Interviewer: The target is 6-carboxy-5,6,7,8-tetrahydropterin synthase from Actinomycetes, possibly a single domain of it: MLTILQVGRGEFGFSAAHAGLHDGEFEPLHGHTFQVTLRLFGEPGFDGMLIDFSKVKSALREAIAPLRRRTLIPGLAQQARITSENDTVSIATSGKAYVLPADDVVVLPLANTTTEAIAGYLLEQVLPHLQGECLTTAELEVSEAPDTSVTARVDVN

The starting design is a 71-residue minibinder: SVLVEFPLPGGETNLLTIDPDDIDNVRVNISGVRFVIKSWKEQGIPEKDVKKAEEFLKKLEELEKELEAKQ

Where does it sit?

Designer: Its second strand runs along target Ile82 and Val107, beside the loop carrying Leu76 and Gln78. Its helix reaches that loop, target Pro109 and the target helix around Gln125. All structures and binding effects here are computed predictions, not laboratory measurements.

Interviewer: Trp40, in the binder's helix, rests against target Gln78. Is the binder worse after p.Trp40Phe?

Designer: Yes, it is predicted to bind far worse. Phe40 meets target Pro109 instead, and binder Leu16 loses that proline. The larger tryptophan ring may help seat the helix.

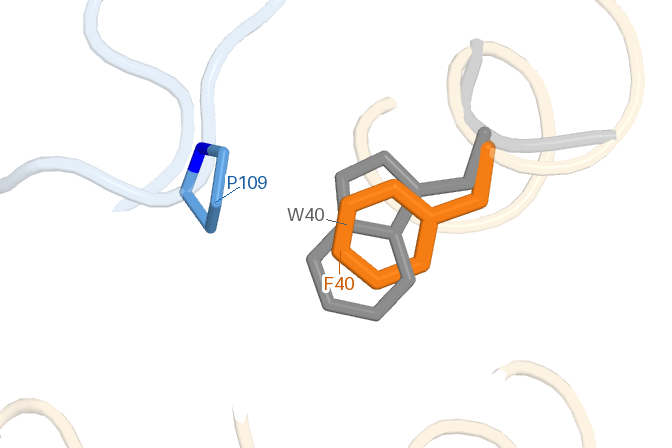
Binder p.Trp40Phe, with the old binder laid onto the new pose, shows the old side chain in gray, the new in orange and target Pro109 in blue. Here and below, any dashes link polar atoms that lie close in one sampled model; the discussion ignores those that don't recur across predictions.

Interviewer: Thr17, in the binder's second strand, contacts target Val106 and Val107 and hydrogen-bonds to the latter's backbone. True or false: p.Thr17Ser weakens binding.

Designer: False; predicted binding barely shifts. Serine loses Val106 but keeps the Val107 interactions, which seem to matter more. Thr17 stays.

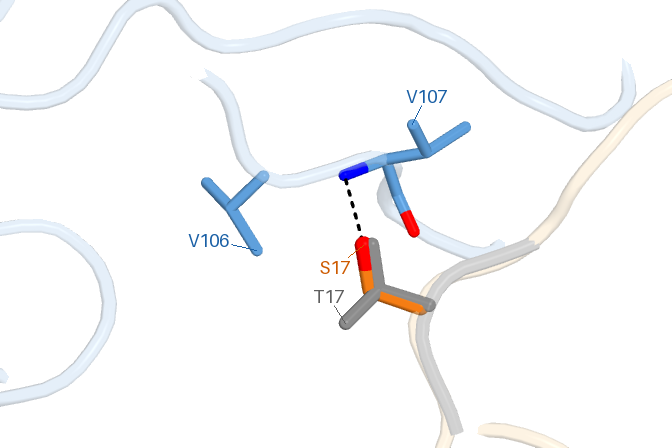
Binder p.Thr17Ser beside target Val106 and Val107.

Interviewer: Gln43, in the binder's helix, only grazes target Gln78. Does p.Gln43Glu retain, exceed or fall short of the starting binding?

Designer: It exceeds it in the prediction. Glu43 hydrogen-bonds to Gln78, plausibly because a carboxylate is a good acceptor for that amide. This mutant becomes the working design.

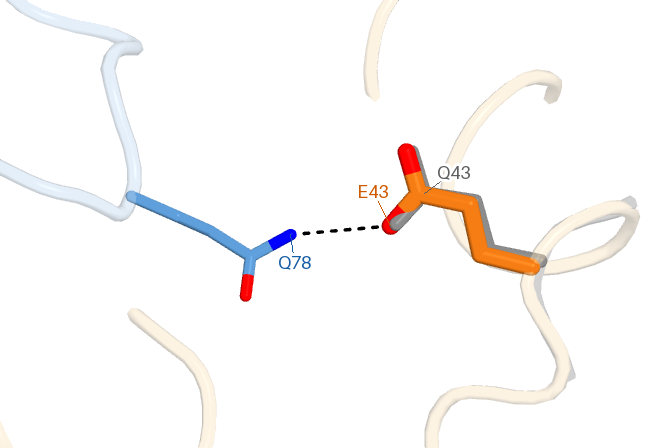
Binder p.Gln43Glu beside target Gln78.

Interviewer: Phe6, in the binder's first strand, lies against target Leu76. How does p.Phe6Asp look for binding?

Designer: Poor; predicted binding deteriorates sharply, and the binder cannot be placed reliably. A short, charged side chain is probably a bad partner for leucine.

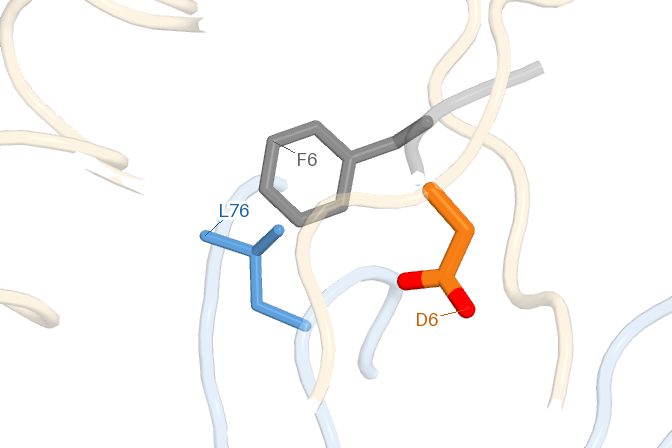
Binder p.Phe6Asp beside target Leu76.

Interviewer: Asn29, in the binder's helix, touches target Pro109. Does the p.Asn29Val mutant bind more tightly than the working design?

Designer: No, about as tightly, as modelled. The similarly compact valine still meets Pro109, suggesting that the amide is dispensable. Asn29 stays.

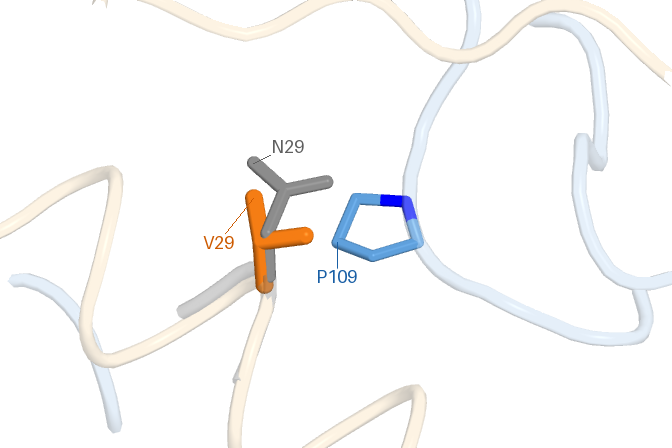
Binder p.Asn29Val beside target Pro109.

Interviewer: At that same contact with target Pro109, is the binder worse after p.Asn29Leu?

Designer: Yes, it is predicted to bind far worse. Leu29 contacts target Leu76 instead. Binder Thr13 gains a backbone hydrogen bond to target Arg81, and binder Asp24 reaches target Pro128. However, binder Leu15 stops packing against target Ile82, and binder Thr17 loses target Val106 and its backbone pairing with Val107. The extra bulk seems to shift the strand.

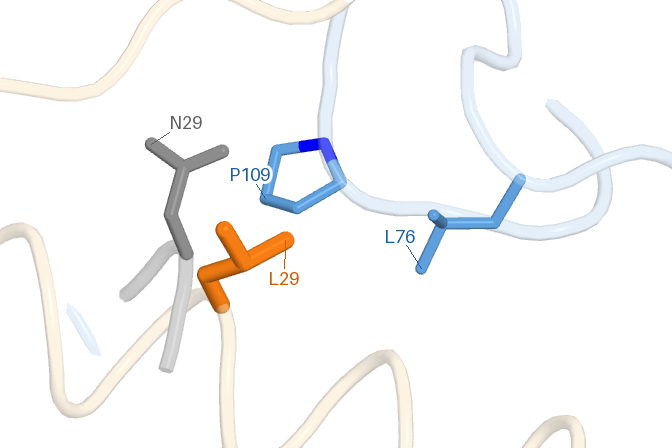
Binder p.Asn29Leu with target Leu76 and Pro109.

Interviewer: Val28, in the binder's helix, contacts target Pro109, Tyr121 and Gln125. True or false: p.Val28Lys weakens binding.

Designer: True, predicted binding becomes much weaker. Lysine keeps Tyr121 and Gln125 but loses Pro109, and binder Glu43 loses its bond to target Gln78. A long, charged chain may fit badly between the helices.

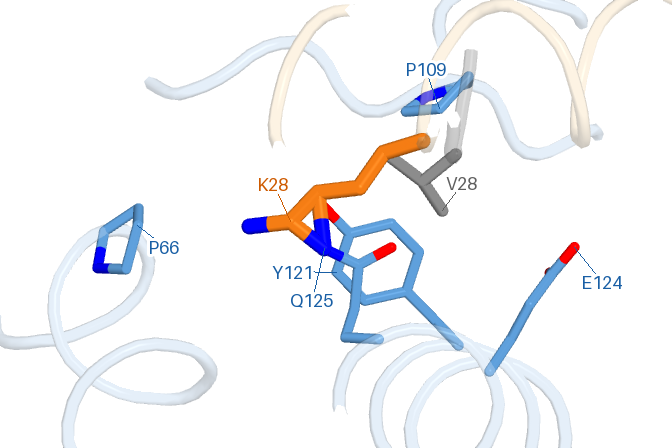
Binder p.Val28Lys with target Pro109, Tyr121, Glu124 and Gln125.

Interviewer: Leu15, in the binder's second strand, pairs backbones with target Ile82 and touches Ile82, Thr83 and Ser84. Does p.Leu15Val retain, exceed or fall short of the working design's binding?

Designer: It is predicted to exceed it. Valine gives up Ser84 and keeps the rest, so the contacts don't explain the gain; its preference for strands might. Val15 joins Glu43 in the working design.

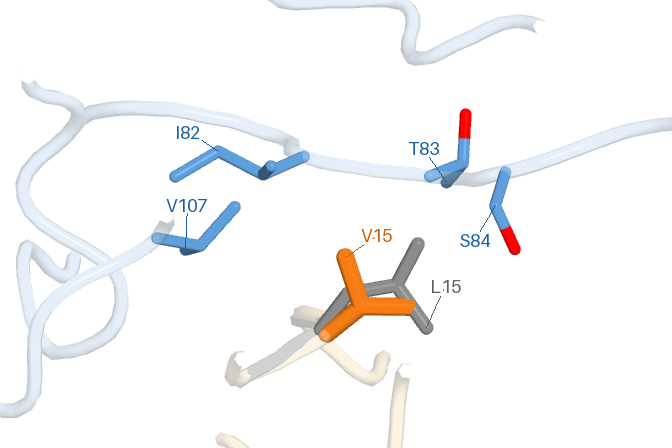
Binder p.Leu15Val with target Ile82, Thr83, Ser84 and Val107.

Interviewer: Next door, binder Asn14 hydrogen-bonds to the backbone of target Gly75, Ala77, Ala80 and Ile82, and lies against Arg81 and Ile82. How does p.Asn14Tyr look?

Designer: Poor; computed binding falls steeply, with no dependable pose. A small amide can both donate and accept hydrogen bonds within this loop, in an arrangement that bulky tyrosine probably cannot reproduce.

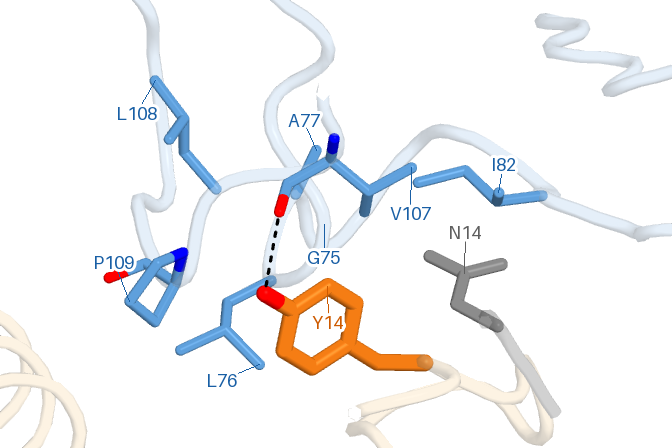
Binder p.Asn14Tyr with target residues including Gly75, Leu76, Ala77 and Ile82.

Interviewer: Binder Val15 contacts target Ile82 and Thr83, while Asp24, in the binder's helix, touches and hydrogen-bonds to target His129. Does a mutant with p.Val15Ile and p.Asp24Glu bind more tightly?

Designer: No, less tightly in the prediction. Ile15 keeps its contacts and adds target Val89 and Val107. Glu24 touches target Pro128 and His129 but lacks the hydrogen bond. That loss may outweigh the added packing, though neither mutation is isolated.

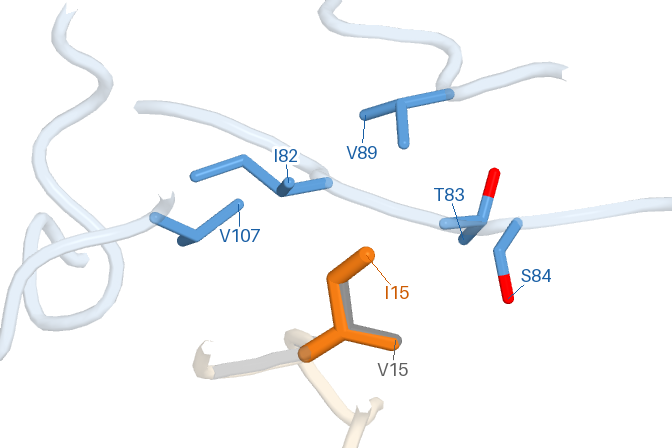
Binder p.Val15Ile with target Ile82, Thr83, Val89 and Val107.

Interviewer: Val33, in the binder's helix, now just brushes target Leu76. Is the binder worse after p.Val33Leu?

Designer: Yes, it is expected to bind worse. Leu33 still hardly reaches Leu76. Binder Val28 gains contact with target Pro109, and binder Trp40 a hydrogen bond to target Gln78, so the contacts leave the decline unexplained.

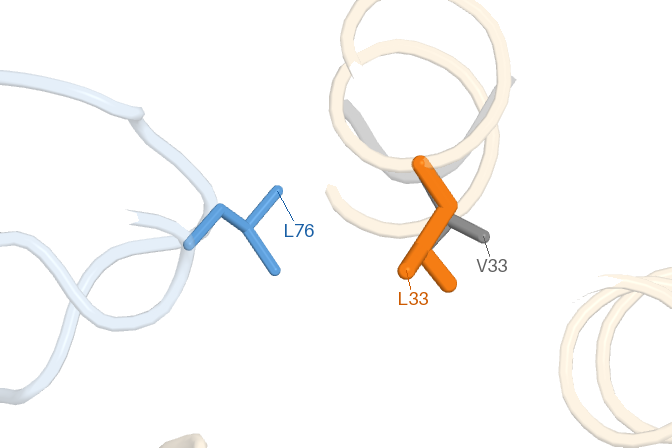
Binder p.Val33Leu beside target Leu76.

Interviewer: Binder Asn29 still rests on target Pro109. True or false: with Val15 in the binder, p.Asn29Val weakens binding.

Designer: False; modelled binding again hardly moves. Valine keeps the proline contact, which apparently suits either compact residue. The working design keeps Asn29.

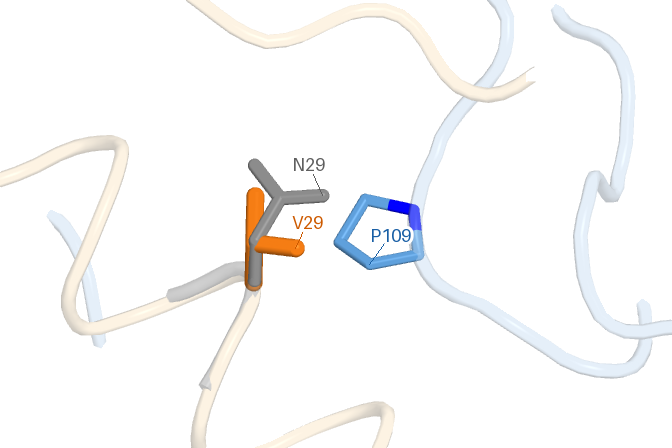
Binder p.Asn29Val next to target Pro109.

Interviewer: Ile18, in the binder's second strand, has no stable target contact, and binder Val28 now meets target Tyr121, Glu124 and Gln125. Does p.Ile18Val with p.Val28Gly retain, exceed or fall short of the working design's binding?

Designer: The pair is predicted to exceed it, and both mutations are carried forward. Val18 likewise makes no lasting contact, Gly28 only skims target Pro109 and Gln125, and binder Asp24 gains a backbone hydrogen bond to Gln125. Less bulk may let the helix settle, but either mutation could be responsible.

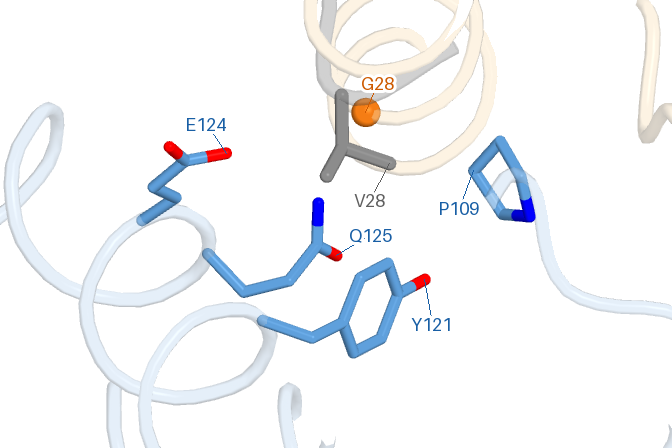
Binder p.Val28Gly with target Pro109, Tyr121, Glu124 and Gln125.

Interviewer: Binder Asn14 still bonds to the backbone of target Gly75, Ala77, Ala80 and Ile82. How does p.Asn14Tyr look in this working design?

Designer: Poor again; predicted binding is far weaker and the placement uncertain. The changes elsewhere apparently cannot make up for the amide.

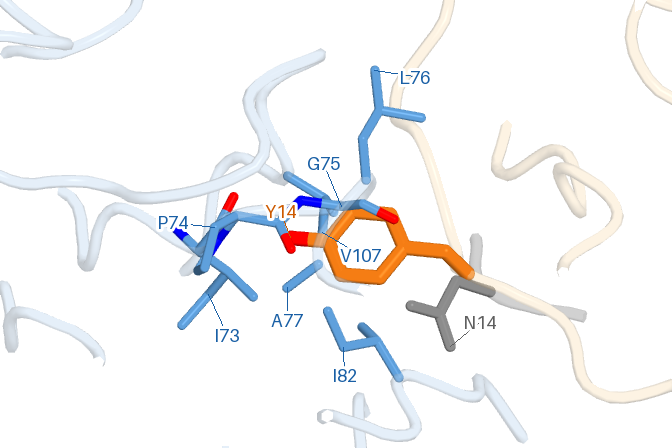
Binder p.Asn14Tyr, laid onto the earlier design's pose, with target residues including Gly75, Leu76, Ala77 and Ile82.

Interviewer: On the binder's second strand, Glu12 touches and forms a salt bridge with target Arg81, while Leu16 lies against target Gly75 and Leu76. Do p.Glu12His and p.Leu16Phe together tighten binding?

Designer: No, it is modelled as much looser. His12 touches and hydrogen-bonds to Arg81 without the salt bridge. Phe16 keeps Leu76 but trades Gly75 for target Val107 and Pro109. Lost charge pairing, crowding or both could be the cause.

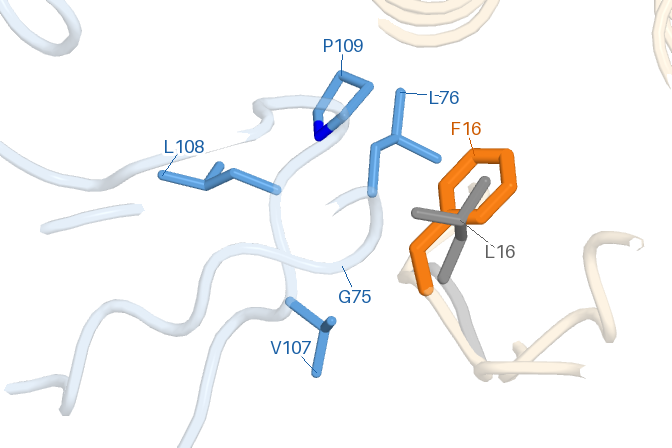
Binder p.Leu16Phe with target Gly75, Leu76, Val107 and Pro109.

Interviewer: Binder Phe6 still leans on target Leu76. Is the binder worse after p.Phe6Leu?

Designer: Yes, predicted binding is worse, though the drop is smaller than with aspartate. Leucine keeps the contact, suggesting that a hydrophobic chain helps but a broad ring covers Leu76 better.

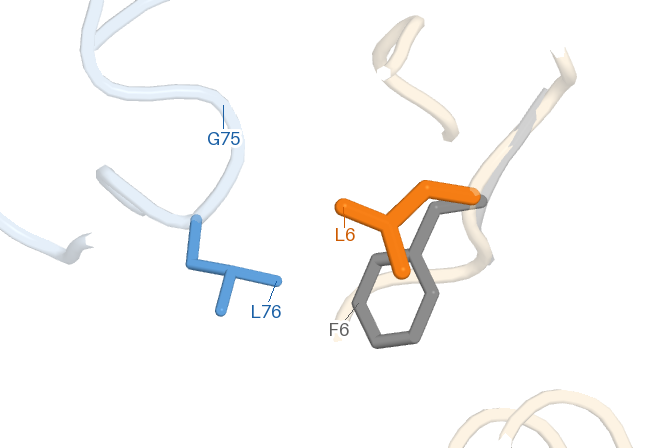
Binder p.Phe6Leu with target Gly75 and Leu76.

Interviewer: Gly32, in the binder's helix, makes only glancing contact with target Leu76 and Pro109. True or false: p.Gly32Asn weakens binding.

Designer: True, it weakens in the prediction. Asn32 rests on Pro109 and hydrogen-bonds to target Glu124, but binder Trp40 loses target Gln78. The added side chain may tilt the helix away from that loop.

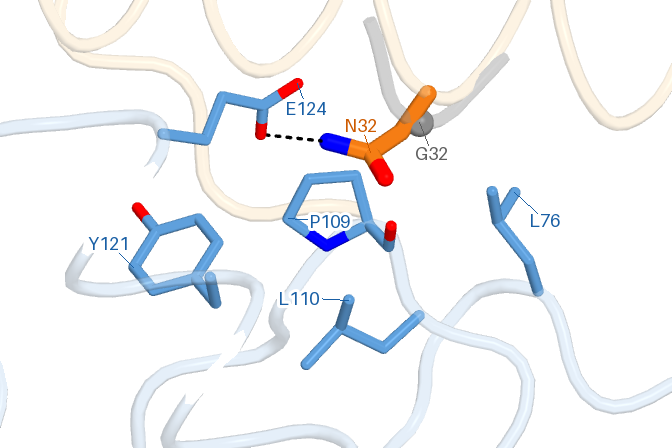
Binder p.Gly32Asn with target residues including Leu76, Pro109 and Glu124.

Interviewer: Binder Asp24 has its backbone bond to target Gln125 and both touches and bonds to His129; binder Asn29 contacts target Pro109. Does p.Asp24Ser with p.Asn29Met retain, exceed or fall short of the working design's binding?

Designer: It is predicted to fall far short. Ser24 keeps only the His129 hydrogen bond, while Met29 still meets Pro109. The lost contacts may matter, as may bulk at binder position 29, echoing leucine, but the effects cannot be separated.

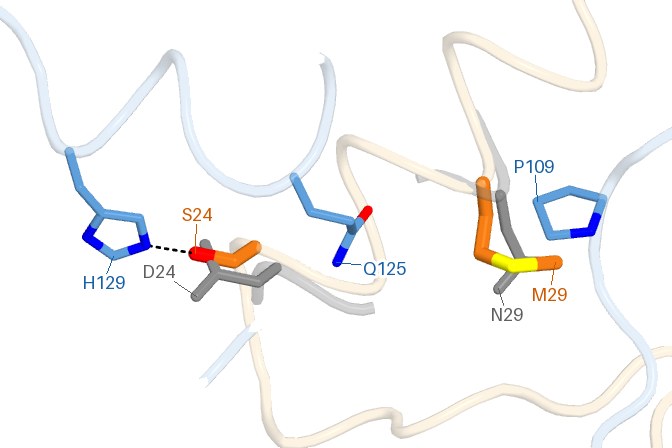
Binder p.Asp24Ser and p.Asn29Met with target Pro109, Gln125 and His129.

Interviewer: Which design comes out best?

Designer: The one carrying p.Leu15Val, p.Ile18Val, p.Val28Gly and p.Gln43Glu. It is predicted to bind far better than the start, with a confidently modelled interface: SVLVEFPLPGGETNVLTVDPDDIDNVRGNISGVRFVIKSWKEEGIPEKDVKKAEEFLKKLEELEKELEAKQ

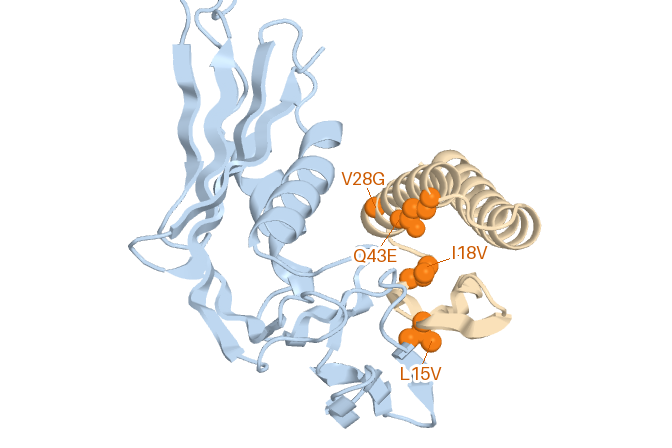
The whole final complex, with the target in pale blue, the binder in pale orange and side chains that differ from the start as orange spheres.

Interviewer: What does this target want from a binder?

Designer: The predictions favor a strand paired with target Ile82 and Val107. On that binder strand, they favor Asn14 bonding to the target loop's backbone, a compact valine at 15, and threonine or serine at 17. Binder Glu12, facing target Arg81, and binder Leu16 look worth keeping, though they are only changed together.

They also favor aromatic cover for the loop: binder Phe6 on target Leu76, and binder Trp40 on target Gln78. Binder Glu43 helps, although its bond to Gln78 is not among the final contacts.

Along the binder's helix, they favor Asp24 against target Gln125 and His129, asparagine or valine at 29, glycine at 32, and glycine at 28 in company with the strand's Val18. They disfavor aspartate at 6, tyrosine at 14, lysine at 28 and added bulk at 29, 32 or 33, even when new contacts appear.